Designing a nanobody against the glycine cleavage system H protein

The target is the lipoate-binding glycine cleavage system H protein from Levilactobacillus.

Target sequence: MIDRLETSADALWLTPQAPGIVRLGFADNGRELVGPVKHLTWQTQTGRVNLGDPFLMVEGTKETIVLRFPLAGRIKQINPDLVAHPEWLDTHNDARDWMVDLDDE

Starting nanobody, numbered sequentially along the chain: EVQLVESGGGLVQAGGSLRLFCAASGFTLSTYIMAWLRQAPGKRREWVALILRSGNTFYADSVKDRFTISRDNAKNTVSLQMNSLKPEDTAIYFCARSDRDYDLLWGQGTQVTVSS

Modelled complex:
């Protein structure tokens, strides 16, 4: 198993998913900051995005943060089940805890 | 036919610098996400750096500001400049190309040894 590449400044991890596609998820330092995740609100779900555009507001028991894209690209897909299951971000289950697949065009 | 070949590894004193190279054949390197990973003895393989098709780069926290990934499209190579080397950077370094379903195409690796 290869550990995820975490960008602590963004509270994200990144993993190559396919040629040109990078998968984004929630890094451990973000989990520590917000505490157990209570609620998620998508800020951006489709289309082209720029560096720094907001995509997901994460409300935890300790803090609320807004995650922002670490690069420009086109959203390929989002994890459609996360809003109904915010607690999946408290896990390290690869099938569940991803957020966005981004085409870096 | 498709190949990645790493070179440039060696023995270096702590605080020193080293530049690794990865030559790609059988495909155009700039149309893929390229990466450097490393594996120390008895440890799991870990990501070191990514360079995306766009040219955007990302680094593991442990190497950020010390290592630089870059791409030379004319030579179809990717390189890793490693500065301020520490003994904990000792590992086999692998060049990798992204493939489908979390899969990676790997090179054979090149050994980097940092002595105190």
């Amino acid at each position: 198993m290869i550990d995820r590449l975490e960008t602590s400044a963004d509270a994200l991890w990144l993993t190559p998913q396919a040629p040109g596609i990078v998968r984004l998820g929630f890094a451990d330092n973000g989990r520590e900051l917000v505490g157990p995740v209570k609620h998620l609100t998508w800020q951006t779900q489709t289309g082209r995005v720029n560096l720094g555009d907001p995509f997901l507001m994460v409300e935890g028991t300790k803090e609320t943060i807004v995650l922002r894209f670490p690069l420009a690209g086109r959203i390929k897909q989002i994890n459609p089940d996360l809003v109904a299951h915010p607690e999946w971000l408290d896990t390290h289950n690869d099938a569940r805890d991803w957020m966005v697949d981004l085409d870096d065009e | 036919e498709v190949q990645l070949v790493e070179s440039g590894g060696g023995l270096v004193q702590a605080g020193g610098s080293l530049r690794l190279f990865c030559a790609a054949s059988g495909f155009t390197l700039s149309t893929y996400i390229m990466a450097w990973l490393r594996q120390a003895p008895g440890k799991r393989r870990e990501w070191v750096a990514l360079i995306l098709r766009s040219g955007n780069t990302f680094y593991a926290d442990s190497v950020k500001d010390r290592f630089t990934i870059s791409r030379d499209n004319a030579k179809n190579t990717v390189s890793l400049q490693m500065n301020s080397l520490k003994p904990e950077d000792t590992a086999i370094y692998f060049c990798a190309r992204s493939d489908r379903d979390y899969d990676l195409l790997w090179g054979q690796g090149t050994q980097v040894t940092v002595s105190s």

Every structure and effect here is computed rather than measured, with each outcome reflecting how a structure prediction rates the interface.

We begin with L52->N + R53->Y + S54->K + Y102->N in the nanobody, a step predicted to be severely damaging. In the starting design, our template, R53 in CDR2 forms salt bridges with the target's D103 and D104, and L52 rests against D104. The variant cannot be placed reliably, so its contacts are unknown. Taking a positive charge away from that acidic pair is one plausible cause among four mutations. We keep the template.

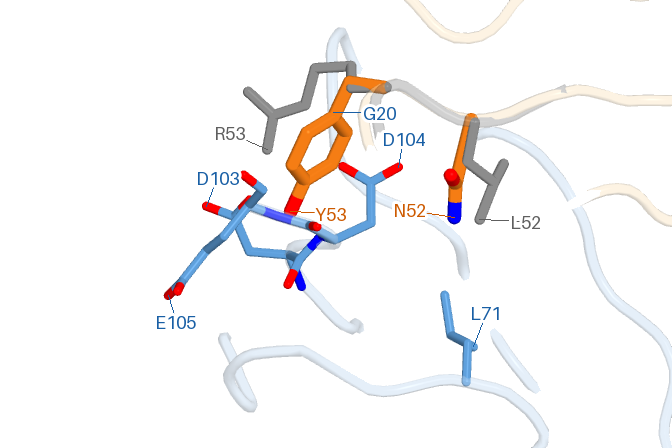
R53->Y + L52->N overlaid on the template's pose near target D103, D104 and E105, with old side chains gray, new ones orange and target residues blue. In every panel, a dashed line is a polar contact in that particular model; the text goes by what most predictions agree on, which may be fewer bonds.

Next comes S98->I + Y102->G in CDR3, which is predicted to be advantageous. Serine only grazes the target, whereas isoleucine lies against its P16 and A18. The tyrosine's contacts with target T15, Q17 and R23 give way to a hydrogen bond between the backbones of the glycine and Q17. The binder's S54 also gains a hydrogen bond to target D104. Either added packing or a more flexible loop could be helping, and both mutations enter the template.

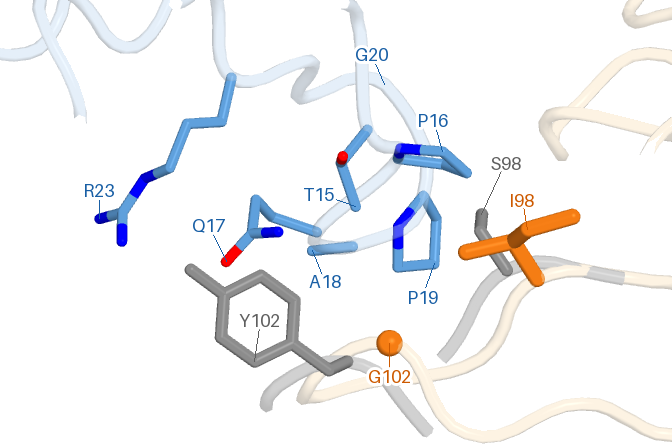
S98->I + Y102->G beside the target's T15 to G20 and R23.

With I33->L + R53->N, the predicted effect is damaging. Asparagine keeps the backbone hydrogen bond to target D104 but loses both salt bridges, which probably matters on so acidic a surface. Leucine holds on to target P16 while shifting from G20 to P19, and the binder's D101 loses its backbone bond to target Q17. Neither mutation is kept.

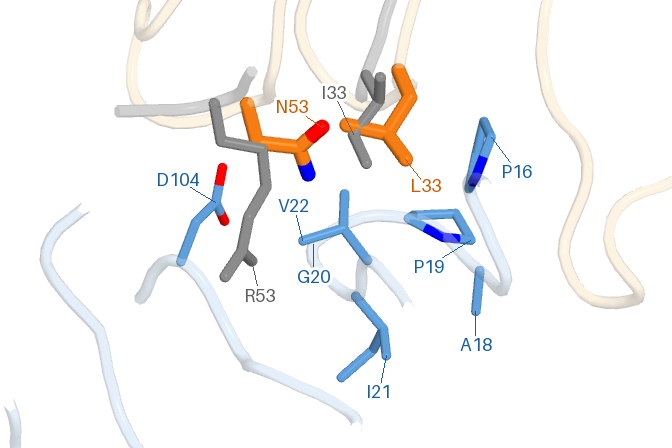
I33->L + R53->N with target P16, P19, G20 and D104.

F58->R + G102->N is predicted to do heavy damage. The binder's F58 sits on a hydrophobic patch formed by target L14, P70 and L71. Arginine finds new partners, including a hydrogen bond to target T7 and a salt bridge with D10, but stops packing against P70 and L71. The binder's S54 also lets go of target D104, while N102 preserves the bond to target Q17. The new polar contacts apparently fail to repay the losses, and the template stands.

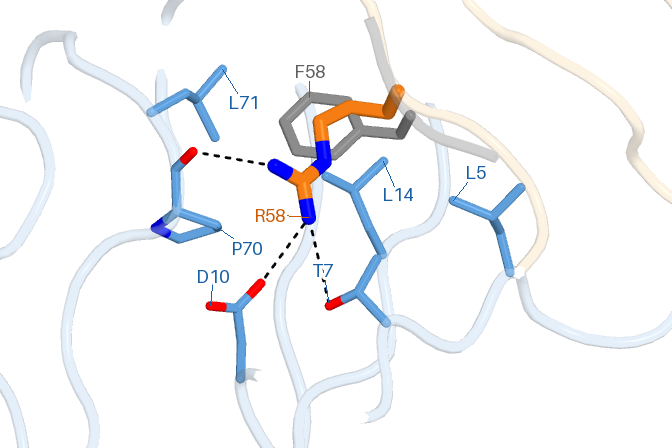
F58->R among target T7, D10, L14, P70 and L71.

Now take R100->D + D101->G, which comes out as advantageous in the prediction. The contacts do not explain why: binder position 100 stays at the fringe, and glycine makes the same backbone bond to target Q17 as aspartate does. Perhaps a second glycine lets the loop make that bond with less strain. Both mutations are carried forward.

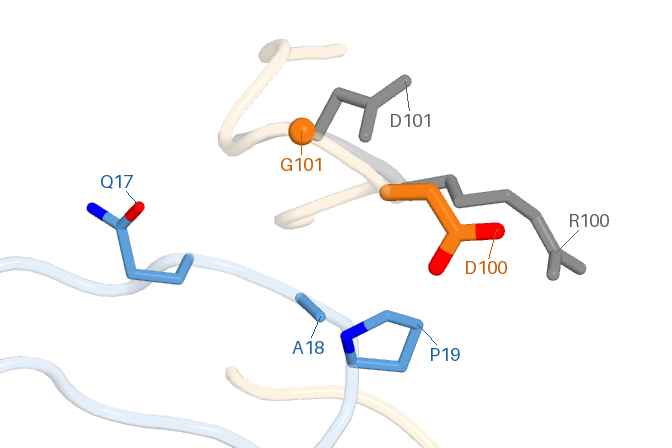
R100->D + D101->G next to target Q17, A18 and P19.

For S54->D + F58->H, the prediction is severe damage. In the template, S54 hydrogen-bonds to target D104 and F58 covers the hydrophobic patch. No dependable arrangement emerges for the variant, so we can only reason from chemistry: aspartate would face another acid, and histidine would make a smaller, more polar cover. We discard the pair.

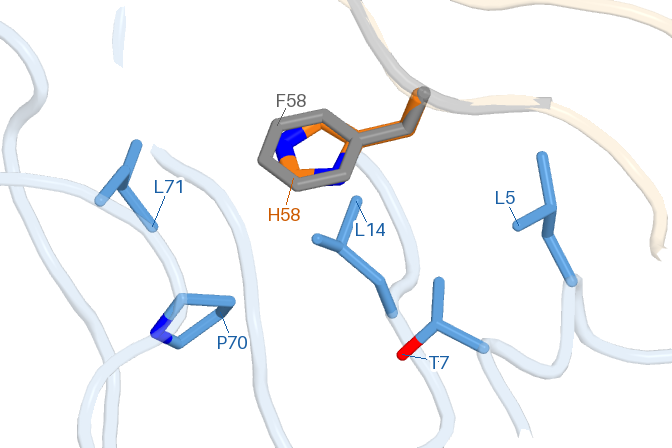
F58->H overlaid on the template's pose, with target L14, P70 and L71.

The step L50->F + I98->L is predicted to be strongly damaging. Each new side chain touches more of the target, phenylalanine adding L14 to L5 and P16, and leucine adding Q17 to P16 and A18. Yet backbone hydrogen bonds disappear between binder I33 and target P19, and between binder G101 and target Q17. The altered shapes may push the neighbouring loops out of register. The template is unchanged.

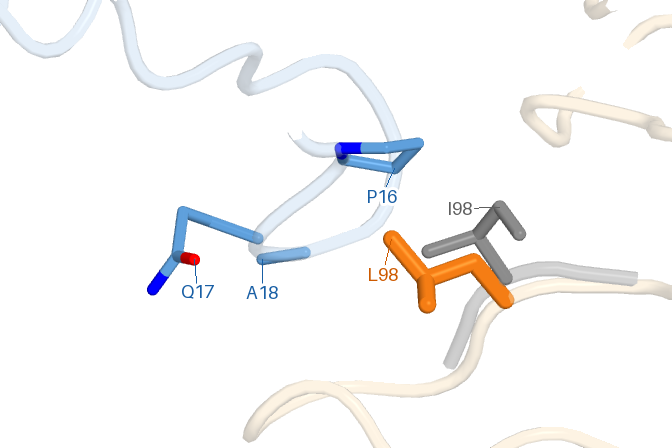
I98->L against target P16, Q17 and A18.

Y32->W + S54->D gives a highly damaging prediction and is set aside. Tryptophan leans on target P19 just as tyrosine does. Aspartate, however, replaces serine's hydrogen bonds to target D104 with a negative charge close to that acid. Repulsion is the natural reading and fits both appearances of S54->D, although neither tests it alone.

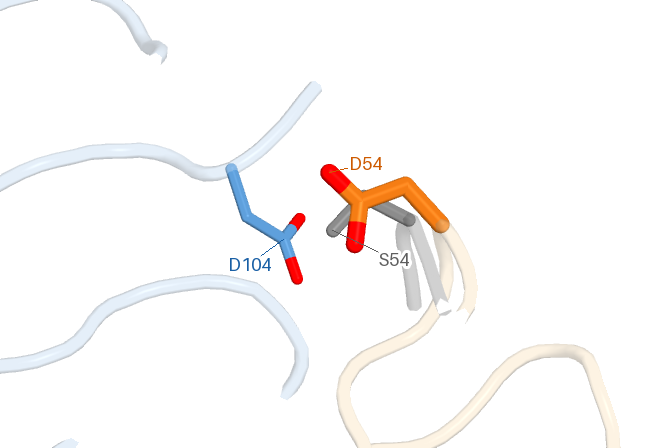
S54->D facing target D104.

We move to L52->W + I98->V, predicted to be very damaging. Leucine touches target V22 and D104, while tryptophan spreads further, over G20, L71, L102 and D103, and hydrogen-bonds to the G20 backbone. Valine retains isoleucine's partners, but the binder's I33 comes away from target P16. The large ring may win its contacts at the expense of the fit nearby. We stay with the template.

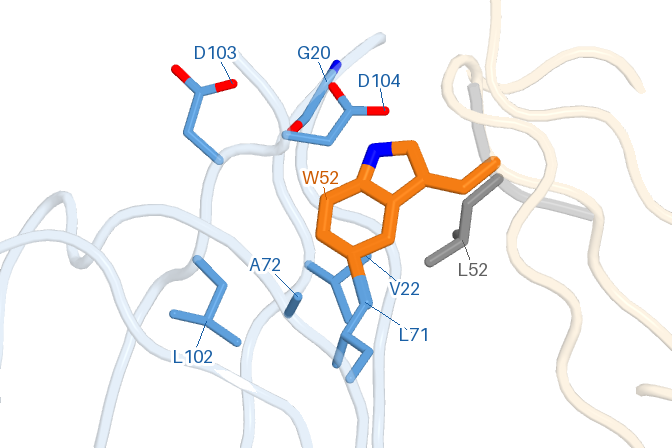
L52->W surrounded by target G20, V22, L71 and L102 to D104.

D100->S + L104->Y is predicted to be damaging and is not adopted. Serine remains as peripheral as aspartate, and tyrosine settles against target I2, which the binder's L104 only brushes. These contacts offer no clear reason for the decline.

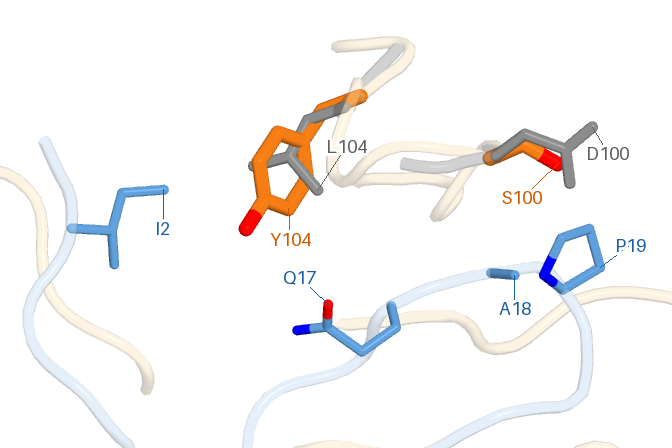
D100->S + L104->Y with target I2, Q17, A18 and P19.

When we make G101->D + G102->K, the change is predicted to be tolerated, with essentially no gain or loss. Aspartate gives up the backbone bond to target Q17, while lysine keeps its own and also lies along Q17. The framework's R44 picks up contacts with target M1. So the glycines appear replaceable, but with nothing gained they remain in the template.

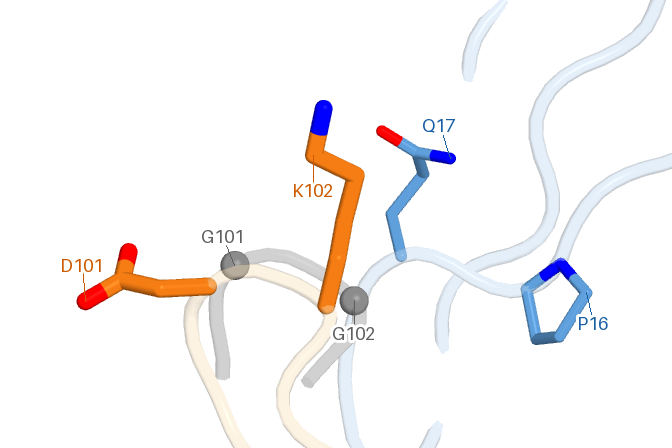
G101->D + G102->K beside target P16 and Q17.

The combination T31->D + L52->F + I98->S + D99->E is predicted to be advantageous. Phenylalanine keeps target V22 and D104 and reaches L71 as well. Serine returns to position 98, trading isoleucine's packing for a hydrogen bond to the backbone of target A18, while binder positions 31 and 99 stay marginal. The binder's R53 adds a salt bridge with target E105, and its I33 exchanges target P19 for I21. A phenyl ring may fill this space without tryptophan's crowding, though we cannot credit any single mutation. All four pass into the template.

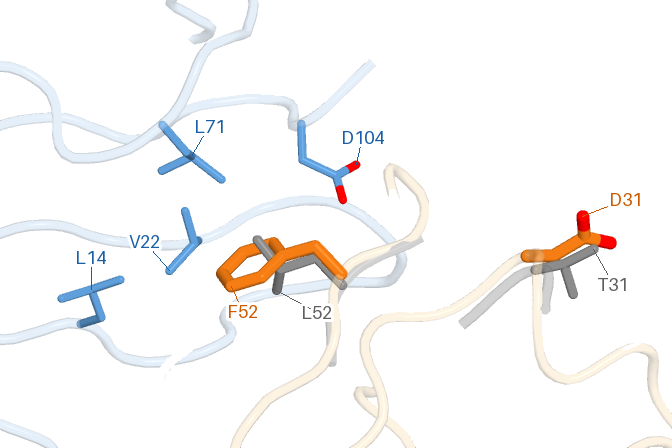
L52->F + T31->D with target L14, V22, L71 and D104.

From there, I33->S + F52->Y is predicted to be severely damaging. The template's I33 nestles against target P16, G20 and I21, and its F52 against V22, L71 and D104. The variant has no trustworthy placement. Serine would remove a hydrophobic support, and tyrosine might bury a hydroxyl without a partner, so either could be responsible. Both are dropped.

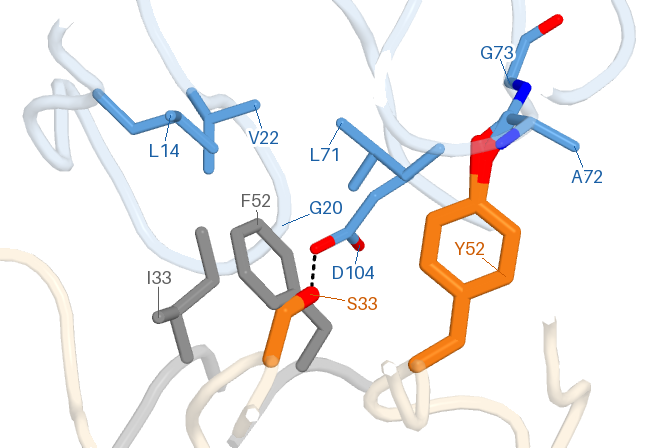
I33->S + F52->Y near target G20, V22, L71 and D104.

For F52->P + F58->I + G102->A + L104->S, the predicted damage is large. Proline loses target V22, isoleucine loses P70, and neither new CDR3 residue holds a consistent contact. Also gone are the binder's I33 contact with target P16, its R53 bridge to E105 and its S54 bond to D104. Proline's constrained backbone may distort CDR2, but the losses are too widespread to assign. We retain the template.

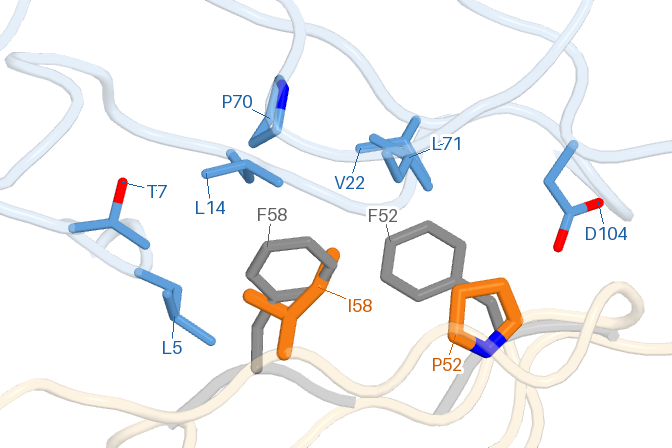
F52->P + F58->I with target L14, V22, P70, L71 and D104.

R53->K + N56->Y + F58->L + S98->Q is strongly damaging in the prediction. Lysine keeps only the salt bridge to target D103. Leucine shifts from target P70 and L71 toward L5, leaving those two to the new tyrosine. Glutamine bonds to the backbone of target P16 instead of A18, and the binder's G101 loses its bond to Q17. The longer side chain at 98 may displace CDR3, though the CDR2 mutations could matter as much. None goes forward.

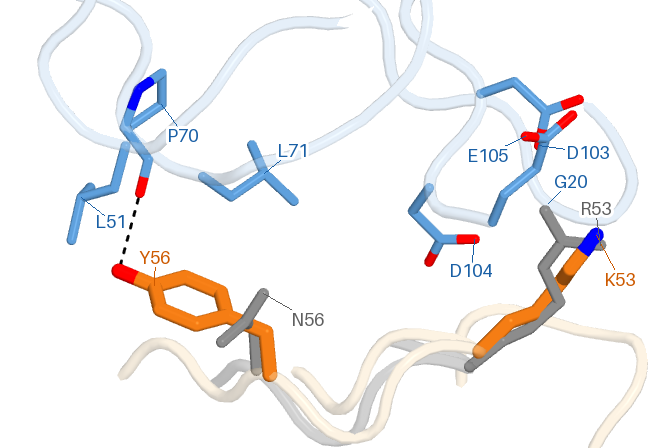
R53->K + N56->Y with target P70, L71 and D103 to E105.

Then we have Y59->D + S98->T, a step predicted to be damaging. Binder position 59 hardly meets the target in either form. Threonine presses on target P16 in place of serine's hydrogen bond to A18, and the binder's I33 loses P16, suggesting that the extra methyl group competes for room. The template holds.

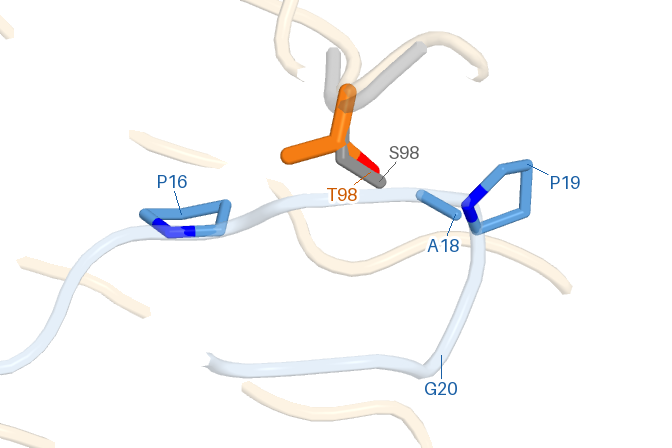
S98->T beside target P16, A18, P19 and G20.

R53->K + S54->T + F58->I + G102->A is predicted to be tolerated, coming out about level with the template, which we keep. Lysine loses the salt bridges to target D104 and E105, but threonine touches both and adds a hydrogen bond to D104. Isoleucine exchanges target P70 and L71 for L5 while holding L14, and alanine keeps the backbone bond to Q17. Gains may be offsetting losses. Three of these mutations also appear in strongly damaging steps, which shows why we should not blame every member of a group.

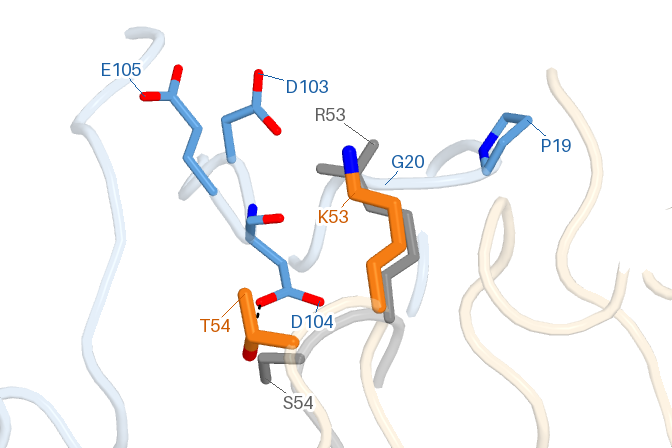
R53->K + S54->T with target G20, D103, D104 and E105.

The best design overall carries T31->D + L52->F + D99->E + R100->D + D101->G + Y102->G. Its interface is modelled with confidence and is predicted to be far better than that of the starting nanobody.

Final sequence: EVQLVESGGGLVQAGGSLRLFCAASGFTLSDYIMAWLRQAPGKRREWVALIFRSGNTFYADSVKDRFTISRDNAKNTVSLQMNSLKPEDTAIYFCARSEDGGDLLWGQGTQVTVSS

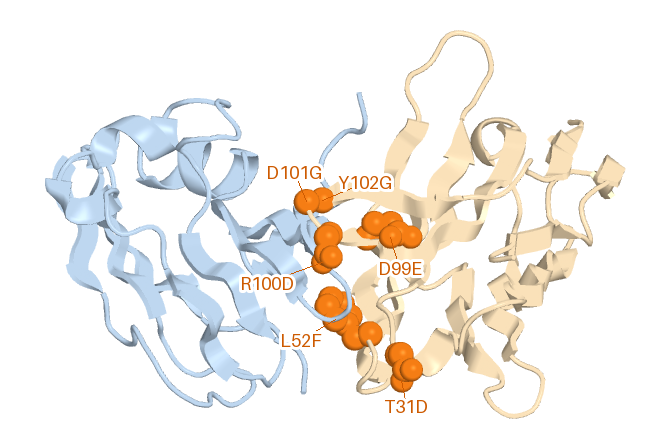
The whole final complex, with the target pale blue, the binder pale orange and side chains that differ from the start as orange spheres.

So what does this target want? At its acidic end, D103 to E105, the predictions favor a positive residue at binder position 53 and a small hydroxyl-bearing one at 54. Arginine and serine serve in the best design, and lysine and threonine are tolerated together in one combination. Over target L14, V22, P70 and L71, they favor hydrophobic side chains, with phenylalanine at both 52 and 58 in the best design.

Along target P16 to I21, the predictions favor keeping the binder's I33 and a CDR3 that meets Q17 through its backbone. Serine at 98 and glycines at 101 and 102 suit this, though they are not the only workable choices. The binder's Y32 and L50 add packing on target P19 and P16, and its framework L37 and W47, which go untested, cover target I2.

The predictions argue against an acid at binder position 54, an uncharged residue at 53, polar replacements at 33, 52 or 58, and changes that pull I33 off target P16. Extra bulk, such as phenylalanine at 50 or tryptophan at 52, also deserves caution even when it adds contacts. Since every step combines mutations, each of these preferences remains an inference.